# Design review: a minibinder against a Bosea DUF6894 domain-containing protein

Target sequence: MPRFFITSDDGNGAVSHDGPVEFPDRNTATRDAQSSLADVAREKLPGVRRFKSSVKVDDEAGDEVYRASLEFKGQTGAEIRMAADESSDEADRAADDVAASLRSKPS

Starting binder, 88 residues: GREVIVDVPIEDIKPDRPVVVTIEAPDGRRYRVEIRRLDSDDKAEVTVAGKSFTVNLNEFFPHRQLIDGNVLAFRRAGDLFRIRVVVD

Predicted complex (target, then binder):
């Protein structure tokens, strides 16, 4: 039965488990790795605004069989409105900079 | 797929007394899982079918072992330590 090495990283450094794990084939190992990312997300997402996690599966020969990552970014309504205000301010500054640039441009 | 999930409250896993759980998998195989918390850490020694290995009681990413033809996965799930037996 083929053996695989599974490595995960949630931003706090890569974690390897003891020894390889046997699966019937690489598709089974891949699905199990995908499920593991979902398990981590299920436990971490409540109460966070950002979350990033990844998994890597290697075979016994050292070949990378699979990699995947999950990234979650949430925004509150207040954060959405604040970003809109900042974008509007940046647009105003850019317009002012263009106007200033046109006035100083020699013709 | 075919699986069984058994959960043990993490607060029940203490250094002075191992927790023992018997799990019957969907294929009829039985697993006697002994969990013994190591001193002062988030770690426990798991013994099943004569095999022993260390797990992290606070880790959400599953620690996996092939035991008697089935994959056993161990992870934290909320305030529970989750043991998942997967039959392919």
């Amino acid at each position: 039965m083929p053996r695989f090495f599974i490595t995960s990283d949630d931003g706090n450094g890569a974690v390897s488990h003891d020894g390889p794990v046997e699966f019937p084939d690489r598709n089974t190992a891949t699905r199990d790795a995908q499920s593991s990312l979902a398990d981590v997300a299920r436990e971490k997402l409540p109460g966070v605004r950002r979350f990033k996690s990844s998994v890597k599966v290697d075979d016994e020969a050292g070949d990378e069989v699979y990699r995947a990552s999950l990234e979650f970014k949430g925004q509150t309504g207040a954060e959405i409105r604040m970003a809109a205000d900042e974008s509007s301010d940046e647009a105003d500054r850019a317009a002012d900079d263009v106007a200033a640039s046109l006035r100083s441009k020699p013709s | 797929g075919r699986e069984v999930i058994v959960d043990v409250p993490i607060e029940d896993i203490k250094p002075d007394r191992p927790v023992v759980v018997t799990i019957e998998a969907p294929d009829g195989r039985r697993y006697r899982v002994e969990i013994r918390r190591l001193d002062s850490d988030d770690k426990a020694e798991v013994t099943v079918a004569g095999k022993s290995f260390t797990v992290n009681l606070n880790e959400f990413f599953p620690h996996r072992q092939l035991i008697d033809g089935n994959v056993l996965a161990f992870r934290r799930a909320g305030d529970l330590f989750r043991i998942r037996v997967v039959v392919d």

The site on this DUF6894 domain-containing protein lay between a helical face, running from Asp32 to Lys44, and neighbouring strands and loops. Target Ile6, Val40 and Val55 formed a hydrophobic patch, surrounded by acidic residues including Asp18, Glu22, Asp32, Asp39 and Glu43. The binder faced it with a loop carrying Phe60, Phe61 and Pro62, and with the strands that followed.

All structures and outcomes here were computed, and none was measured. Each variant was made by mutating the template, meaning the best binder so far, and was compared with it.

## The aromatic loop and the strands after it

Variant 1 combined p.Phe60Gln, p.Phe61Gln and p.Ala77Arg. Phe60 had rested on target Val40, Glu43 and Lys44, Phe61 had sat among target Ile6, Ser8, His17, Ser36, Val40 and Val55, and Ala77 had grazed target Glu43. When these mutations were introduced, predicted binding declined. No reliable pose emerged, but polar glutamines probably covered the hydrophobic patch poorly.

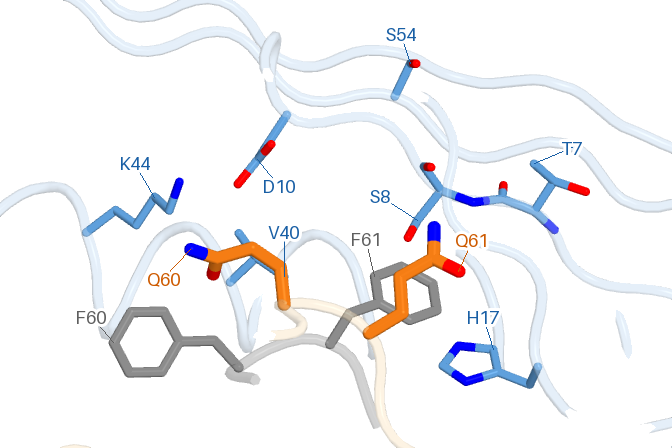
Mutations p.Phe60Gln and p.Phe61Gln laid onto the template's pose, with old side chains gray, new ones orange, and target residues including Ser8, His17 and Val40 blue. Only one of the repeated predictions is pictured each time, with dashes for its possible hydrogen bonds; the text counts only contacts that most of the models share.

Variant 2 made two strand mutations, p.Arg64Lys and p.Val71Arg. Arg64 had touched target Ile6 and Val21, salt-bridged Asp32, and hydrogen-bonded to Ser36 and the Asp32 backbone. Val71 had scarcely reached target Glu22 and Phe23. The predicted outcome for binding was a large improvement, and this variant became the template. Lys64 kept the salt bridge, the Ser36 bond and the Val21 contact, while Arg71 settled against target Phe23. The Ile6 contact and Asp32 backbone bond disappeared, as did a bridge from binder Arg84 to Asp32. Lysine may have fitted more easily, and arginine offered reach and positive charge beside an acidic loop, but neither could be credited separately.

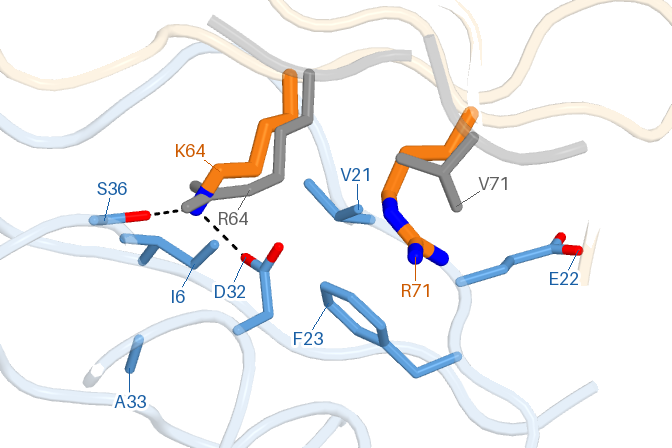
Mutations p.Arg64Lys and p.Val71Arg with target Val21, Glu22, Phe23, Asp32 and Ser36.

Variant 3 paired p.Phe53Met, at a strand residue that had brushed target Asp18, with p.Phe61Tyr in the hydrophobic patch. Our model suggested that the pair greatly hindered recognition of the target. The binder could not be placed with confidence, possibly because tyrosine's hydroxyl did not suit the space phenylalanine had filled.

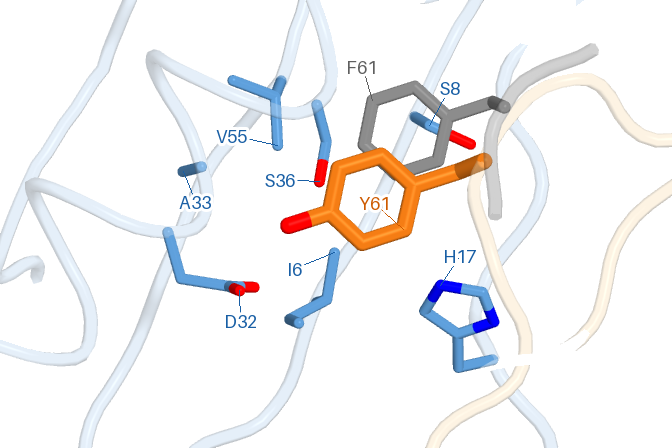
Mutation p.Phe61Tyr with target Ile6, Ser8, His17 and Ser36.

Variant 4 carried p.Phe61Leu in the patch, plus p.Leu66Ala and p.Arg71Leu, whose original side chains had lain against target Glu22 and Phe23, respectively. It was expected to bind far more weakly than the template. Its pose was uncertain, although shortening all three side chains plausibly removed too much packing.

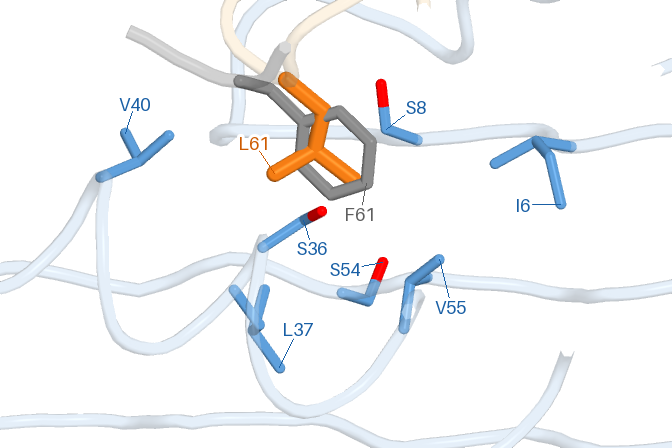
Mutation p.Phe61Leu with target Ile6, Leu37, Val40 and Val55.

Variant 5 introduced p.Phe60Ser, p.His63Met and p.Arg71Leu, at residues that had met the target's helix, Asp18 and Phe23, respectively. In silico, its affinity fell far below the template's. Ser60 still touched target Val40 and Glu43 but lost Lys44, Met63 lay against target His17, and Leu71 only skimmed target Val21. Reduced coverage of both the helix and Phe23 may have been responsible.

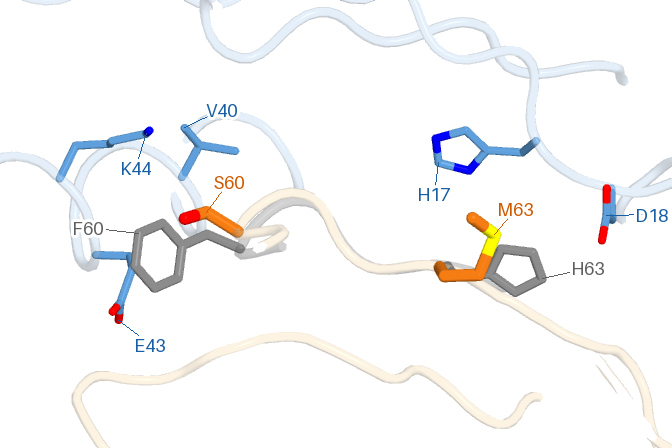
Mutations p.Phe60Ser and p.His63Met with target His17, Asp18, Val40, Glu43 and Lys44.

Variant 6 joined p.Phe61Val, in the patch, to p.Lys64Met, at the lysine linking target Asp32 and Ser36. Carrying both, the binder was predicted to attach much less firmly. No dependable pose was found. Valine presumably underfilled the patch, and neutral methionine could not form a salt bridge.

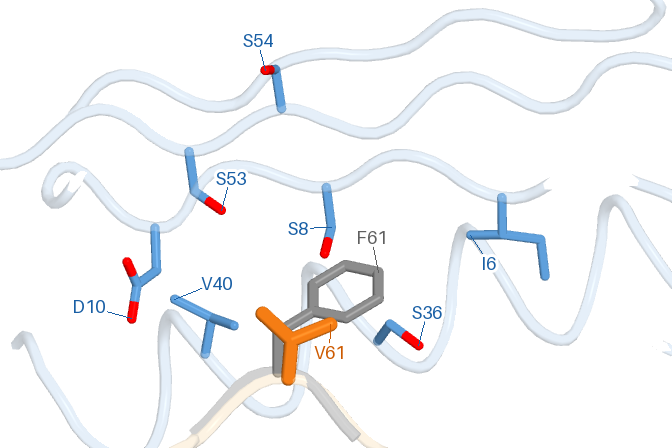
Mutation p.Phe61Val with target Ile6, Ser8, Ser36 and Val40.

Variant 7 combined p.Phe60Trp and p.Lys64Leu, replacing the ring on target Val40 and the charge facing target Asp32. When these entered the template, modelled binding declined steeply. The new contacts were unresolved, so the bulkier ring, the missing charge or both could have mattered.

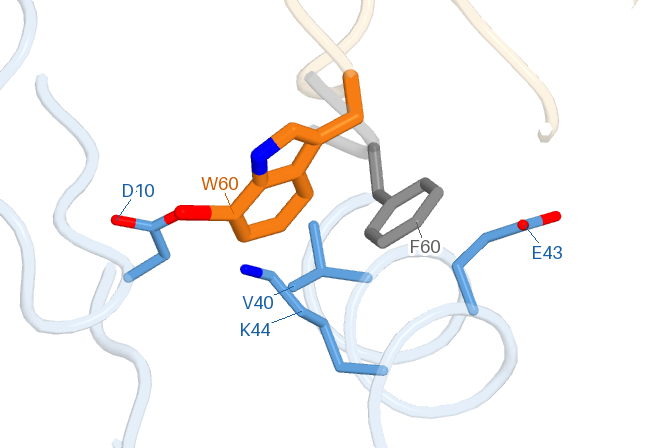
Mutation p.Phe60Trp with target Asp10, Val40, Glu43 and Lys44.

## The edge at target Glu22 and positions outside the site

Variant 8 brought p.Gly1Ser, p.Glu24Thr and p.Leu66Val. Binder Gly1 and Glu24 had made no lasting target contact, while Leu66 had leaned on target Glu22. The computed outcome was an improvement in binding, and all three mutations were carried into the new template. Val66 still met Glu22, and Ser1 and Thr24 stayed out of steady contact. The contacts at these positions did not explain the gain, though valine and threonine generally suit strands and may have steadied the binder's sheet.

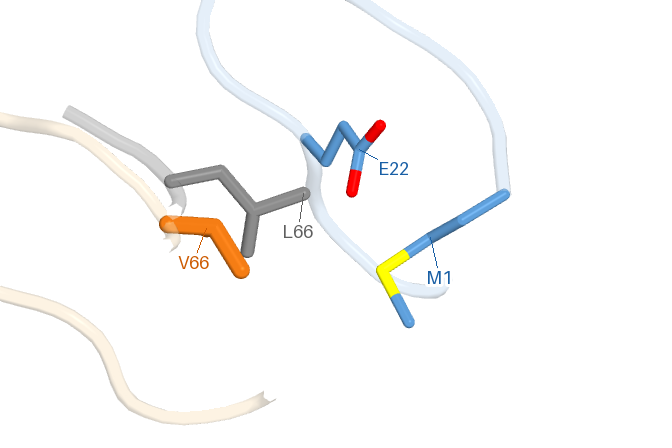
Mutation p.Leu66Val with target Met1 and Glu22.

## The central loop and the contacts along the target helix

Variant 9 altered the loop with p.Glu59Phe, p.Phe60His and p.Pro62Arg. Glu59 had hydrogen-bonded to target Ser8, and Pro62 had touched target Ser36. In this template Phe60 also bonded to target Asp10 through its backbone while resting on the helix. Our model suggested that these mutations strongly hindered recognition. No pose was trustworthy, perhaps because the loop had lost both proline's rigidity and some hydrophobic packing.

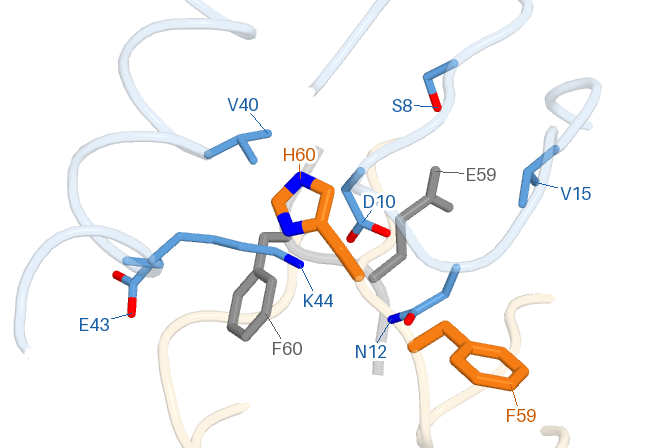
Mutations p.Phe60His and p.Glu59Phe laid onto the template's pose, with target Ser8, Asp10, Val40 and Lys44.

Variant 10 paired p.Lys64Leu with p.Arg75His. Lys64 had salt-bridged target Asp32, and Arg75 had bridged target Asp39 and Glu43. Much weaker binding than the template's was expected. The binder's placement was unclear, but leucine and a largely neutral histidine would probably complement the acidic helix poorly.

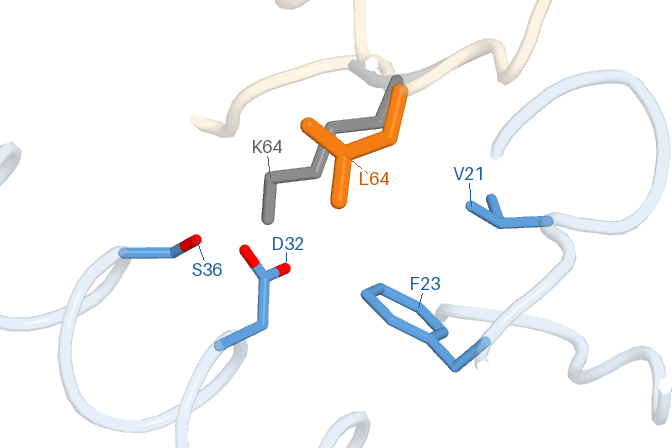
Mutation p.Lys64Leu laid onto the template's pose, with target Val21, Phe23, Asp32 and Ser36.

Variant 11 carried p.Glu59Gln, p.Lys64Met and p.Arg76Lys, at residues that had bonded to target Ser8, bridged target Asp32 and grazed target Glu43, respectively. In silico, affinity dropped sharply relative to the template. No reliable pose resulted. The lost charge at position 64 was a plausible cause, as the other two mutations were fairly conservative.

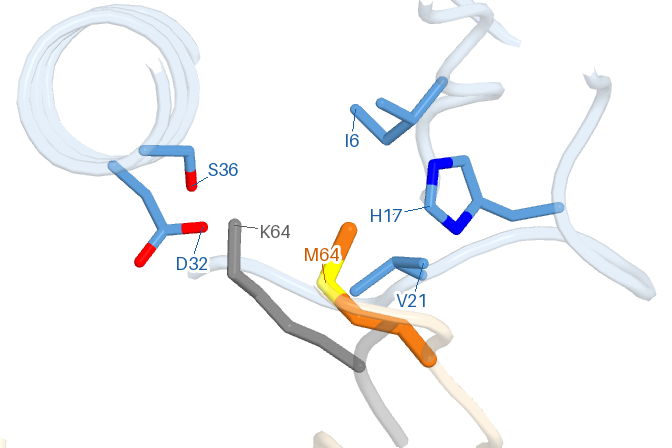
Mutation p.Lys64Met with target Val21, Asp32 and Ser36.

Variant 12 combined p.Phe61Tyr, p.Lys64Leu and p.Arg76Gln. Phe61 had filled the patch, now reaching target Leu37 too, while Lys64 had held target Asp32 and Arg76 had brushed target Glu43. Carrying these mutations, the binder was predicted to attach far less firmly. Its pose was unresolved, and disturbing the patch and the adjacent salt bridge together was a likely reason.

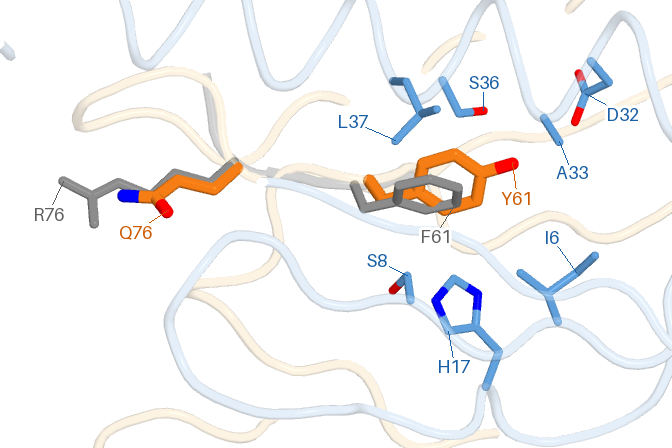
Mutations p.Phe61Tyr and p.Arg76Gln laid onto the template's pose, with target Ile6, His17, Asp32 and Leu37.

Variant 13 introduced p.Glu59Lys and p.Lys64Met, at the partners of target Ser8 and Asp32. When both were added to the template, predicted binding declined greatly. Lys59 only skimmed target Ser8, Asp10 and Val15. Met64 kept target Val21 and made a backbone hydrogen bond to target His17, but lost Asp32 and Ser36. Binder Arg84 bridged Asp32 again, apparently without making up for the missing polar contacts.

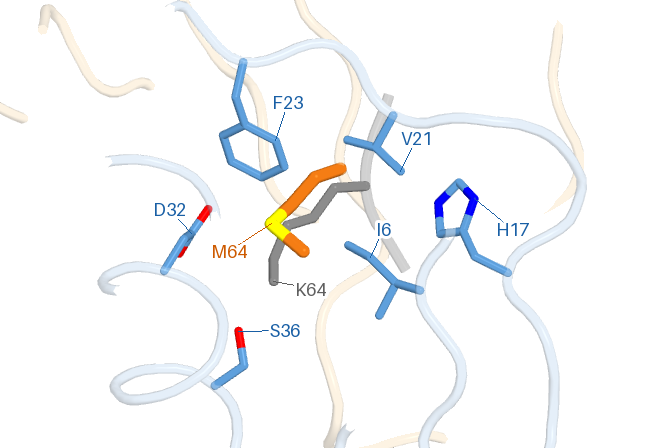
Mutation p.Lys64Met with target His17, Val21, Asp32 and Ser36.

## The target's Val21 to Phe23 loop and the neighbouring helix

Variant 14 made p.Val66Asn, p.Arg71Gln and p.Ala77Gly. Val66 had touched target Glu22, Arg71 had bonded to that residue's backbone while lying on target Phe23, and Ala77 had just reached target Glu43. The modelled outcome was a large decline in binding. No pose could be trusted. Asparagine and glycine may have weakened the strands, while glutamine lacked arginine's reach and charge.

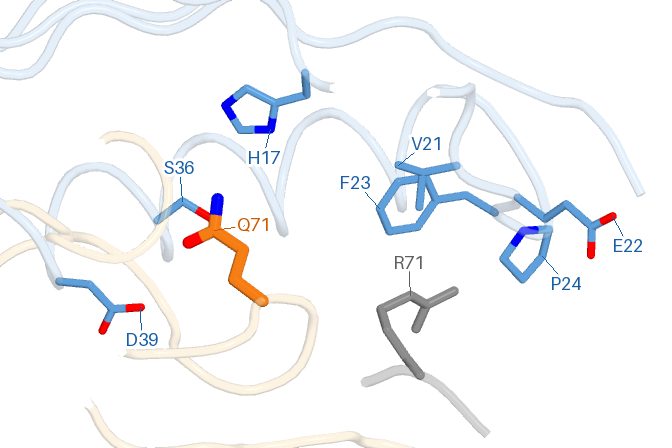
Mutation p.Arg71Gln laid onto the template's pose, with target Val21, Glu22, Phe23 and Pro24.

Variant 15 carried p.Phe60Met, p.Arg71Glu and p.Gly78Asn. Phe60 had covered the target helix, Arg71 had met target Glu22 and Phe23, and the Gly78 backbone had bonded to target Glu43. Our model suggested that recognition was severely hindered. The contacts were uncertain, but glutamate near target Glu22 could have been repelled, and methionine offered no flat ring for the helix.

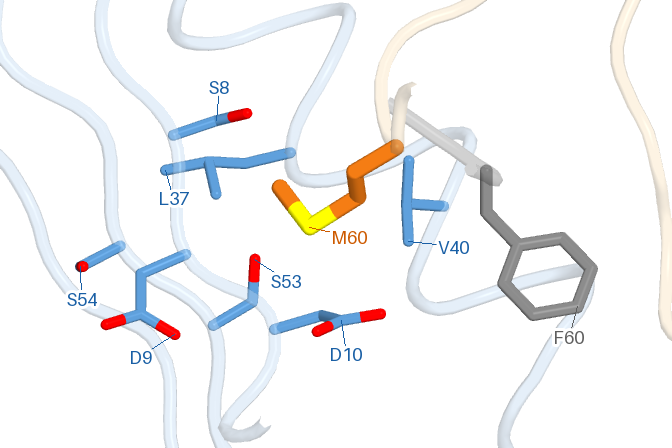
Mutation p.Phe60Met with target Ser8, Asp10, Leu37 and Val40.

Variant 16 paired p.Pro62Asp with p.Lys64Leu. Both original residues had contacted target Ser36, and the lysine had also bridged target Asp32. The variant was expected to bind far more weakly than the template. It had no dependable pose, though adding an acid and removing a base probably worked against this acidic surface.

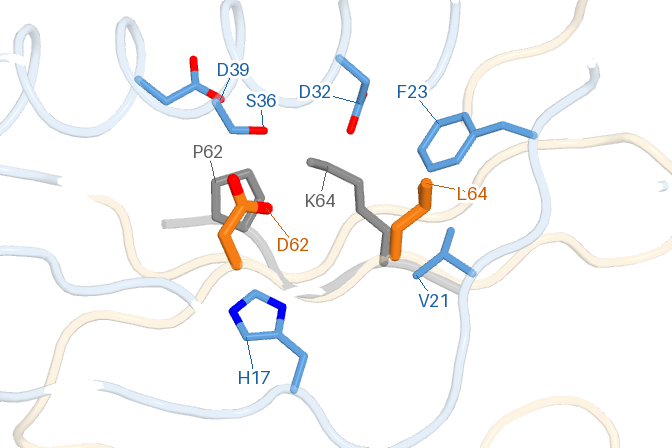
Mutations p.Lys64Leu and p.Pro62Asp laid onto the template's pose, with target Asp32, Ser36 and Asp39.

## The acidic rim and the hydrophobic patch

Variant 17 combined p.Phe53Trp and p.Arg75Gln. In this template Phe53 had rested on target Asp18, and Arg75 had bridged target Asp39 and Glu43. In silico, affinity fell steeply. Trp53 retained Asp18, whereas Gln75 hardly reached either helix acid, and binder Phe61 lost target Ile6. Binder Arg82 and Arg84 formed bridges to target Glu43 and Asp39, respectively, but these were seemingly poor substitutes for Arg75. A cost from tryptophan could not be excluded.

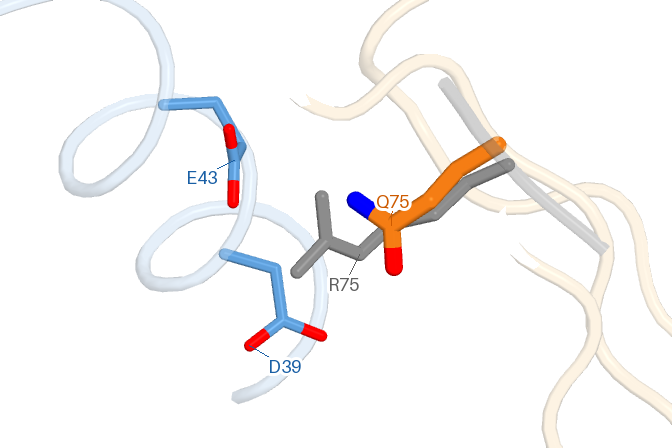
Mutation p.Arg75Gln with target Asp39 and Glu43.

Variant 18 joined p.Phe61Tyr, in the patch, to p.Lys64Glu, at the partner of target Asp32. Carrying the pair, the binder was predicted to hold on much less firmly. It could not be placed reliably. Charge repulsion from Asp32 may have compounded an awkward fit for the hydroxyl.

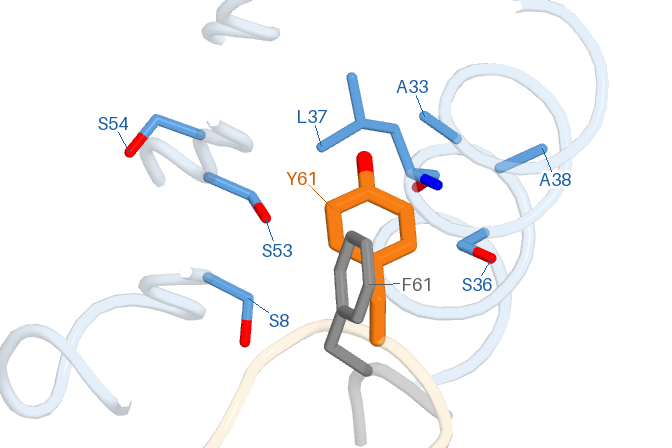
Mutation p.Phe61Tyr laid onto the template's pose, with target Ser8, Ala33, Ser36 and Leu37.

Variant 19 introduced p.Phe53Ser, p.Phe61Tyr and p.Gly78Asn, at residues that had met the target's Asp18, hydrophobic patch and Glu43, respectively. When these entered the template, predicted binding declined. The pose shifted, and Tyr61 hydrogen-bonded to target Asp32, keeping Ile6, His17 and Ser36 but leaving Ser8, Leu37, Val40 and Val55. Ser53 made no steady contact, and Asn78 bonded to the backbone of target Glu43. Binder Phe60 traded target Glu43 and Lys44 for Ser8, binder Glu59 gained target His17, and binder Pro62 lost target Ser36. The hydroxyl's need for a polar partner may have drawn the ring partly off the patch.

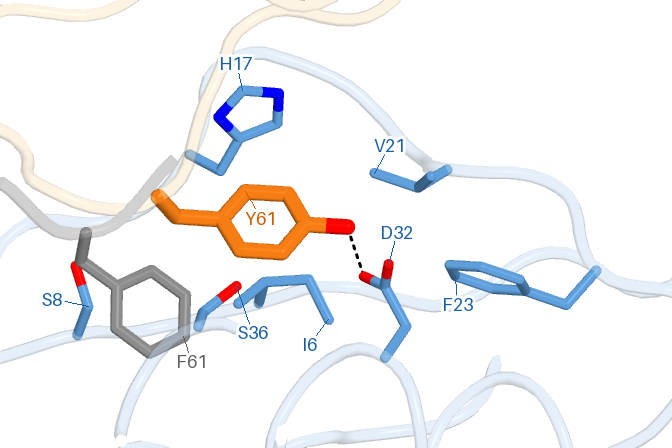
Mutation p.Phe61Tyr with target Ile6, His17, Asp32 and Ser36.

## The whole interface

The best design was variant 8, carrying p.Gly1Ser, p.Glu24Thr, p.Arg64Lys, p.Leu66Val and p.Val71Arg. Its predicted binding was far better than the starting binder's, and its interface was modelled with confidence.

Final sequence: SREVIVDVPIEDIKPDRPVVVTITAPDGRRYRVEIRRLDSDDKAEVTVAGKSFTVNLNEFFPHKQVIDGNRLAFRRAGDLFRIRVVVD

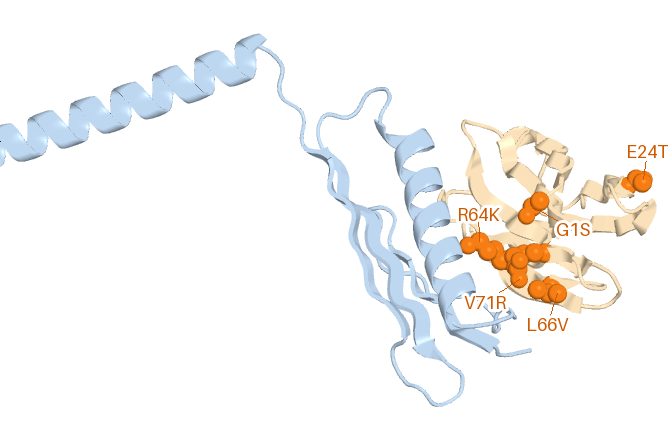
The final complex, with the target pale blue, the binder pale orange, and side chains that differ from the start as orange spheres.

The predictions favored a hydrophobic centre flanked by positive charge, although no mutation was tested alone. At the centre, binder Phe61 filled the patch around target Ile6, Leu37, Val40 and Val55, while binder Phe60 and Pro62 lay on the helix. Around it, the favored binder residues were lysine at 64 for target Asp32 and Ser36, arginine at 75 for target Asp39 and Glu43, and arginine at 71 for target Phe23 and the Glu22 backbone.

Supporting contacts came from binder Phe53, Thr54, His63 and Gln65 around target Asp18, from binder Glu59 at target Ser8, and from the binder's Gly78 backbone at target Glu43. A compact, strand-forming valine was enough at binder position 66.

The predictions disfavored variants that replaced either central phenylalanine, even with another aromatic residue, or that removed or reversed the positive charge at binder positions 64, 71 or 75.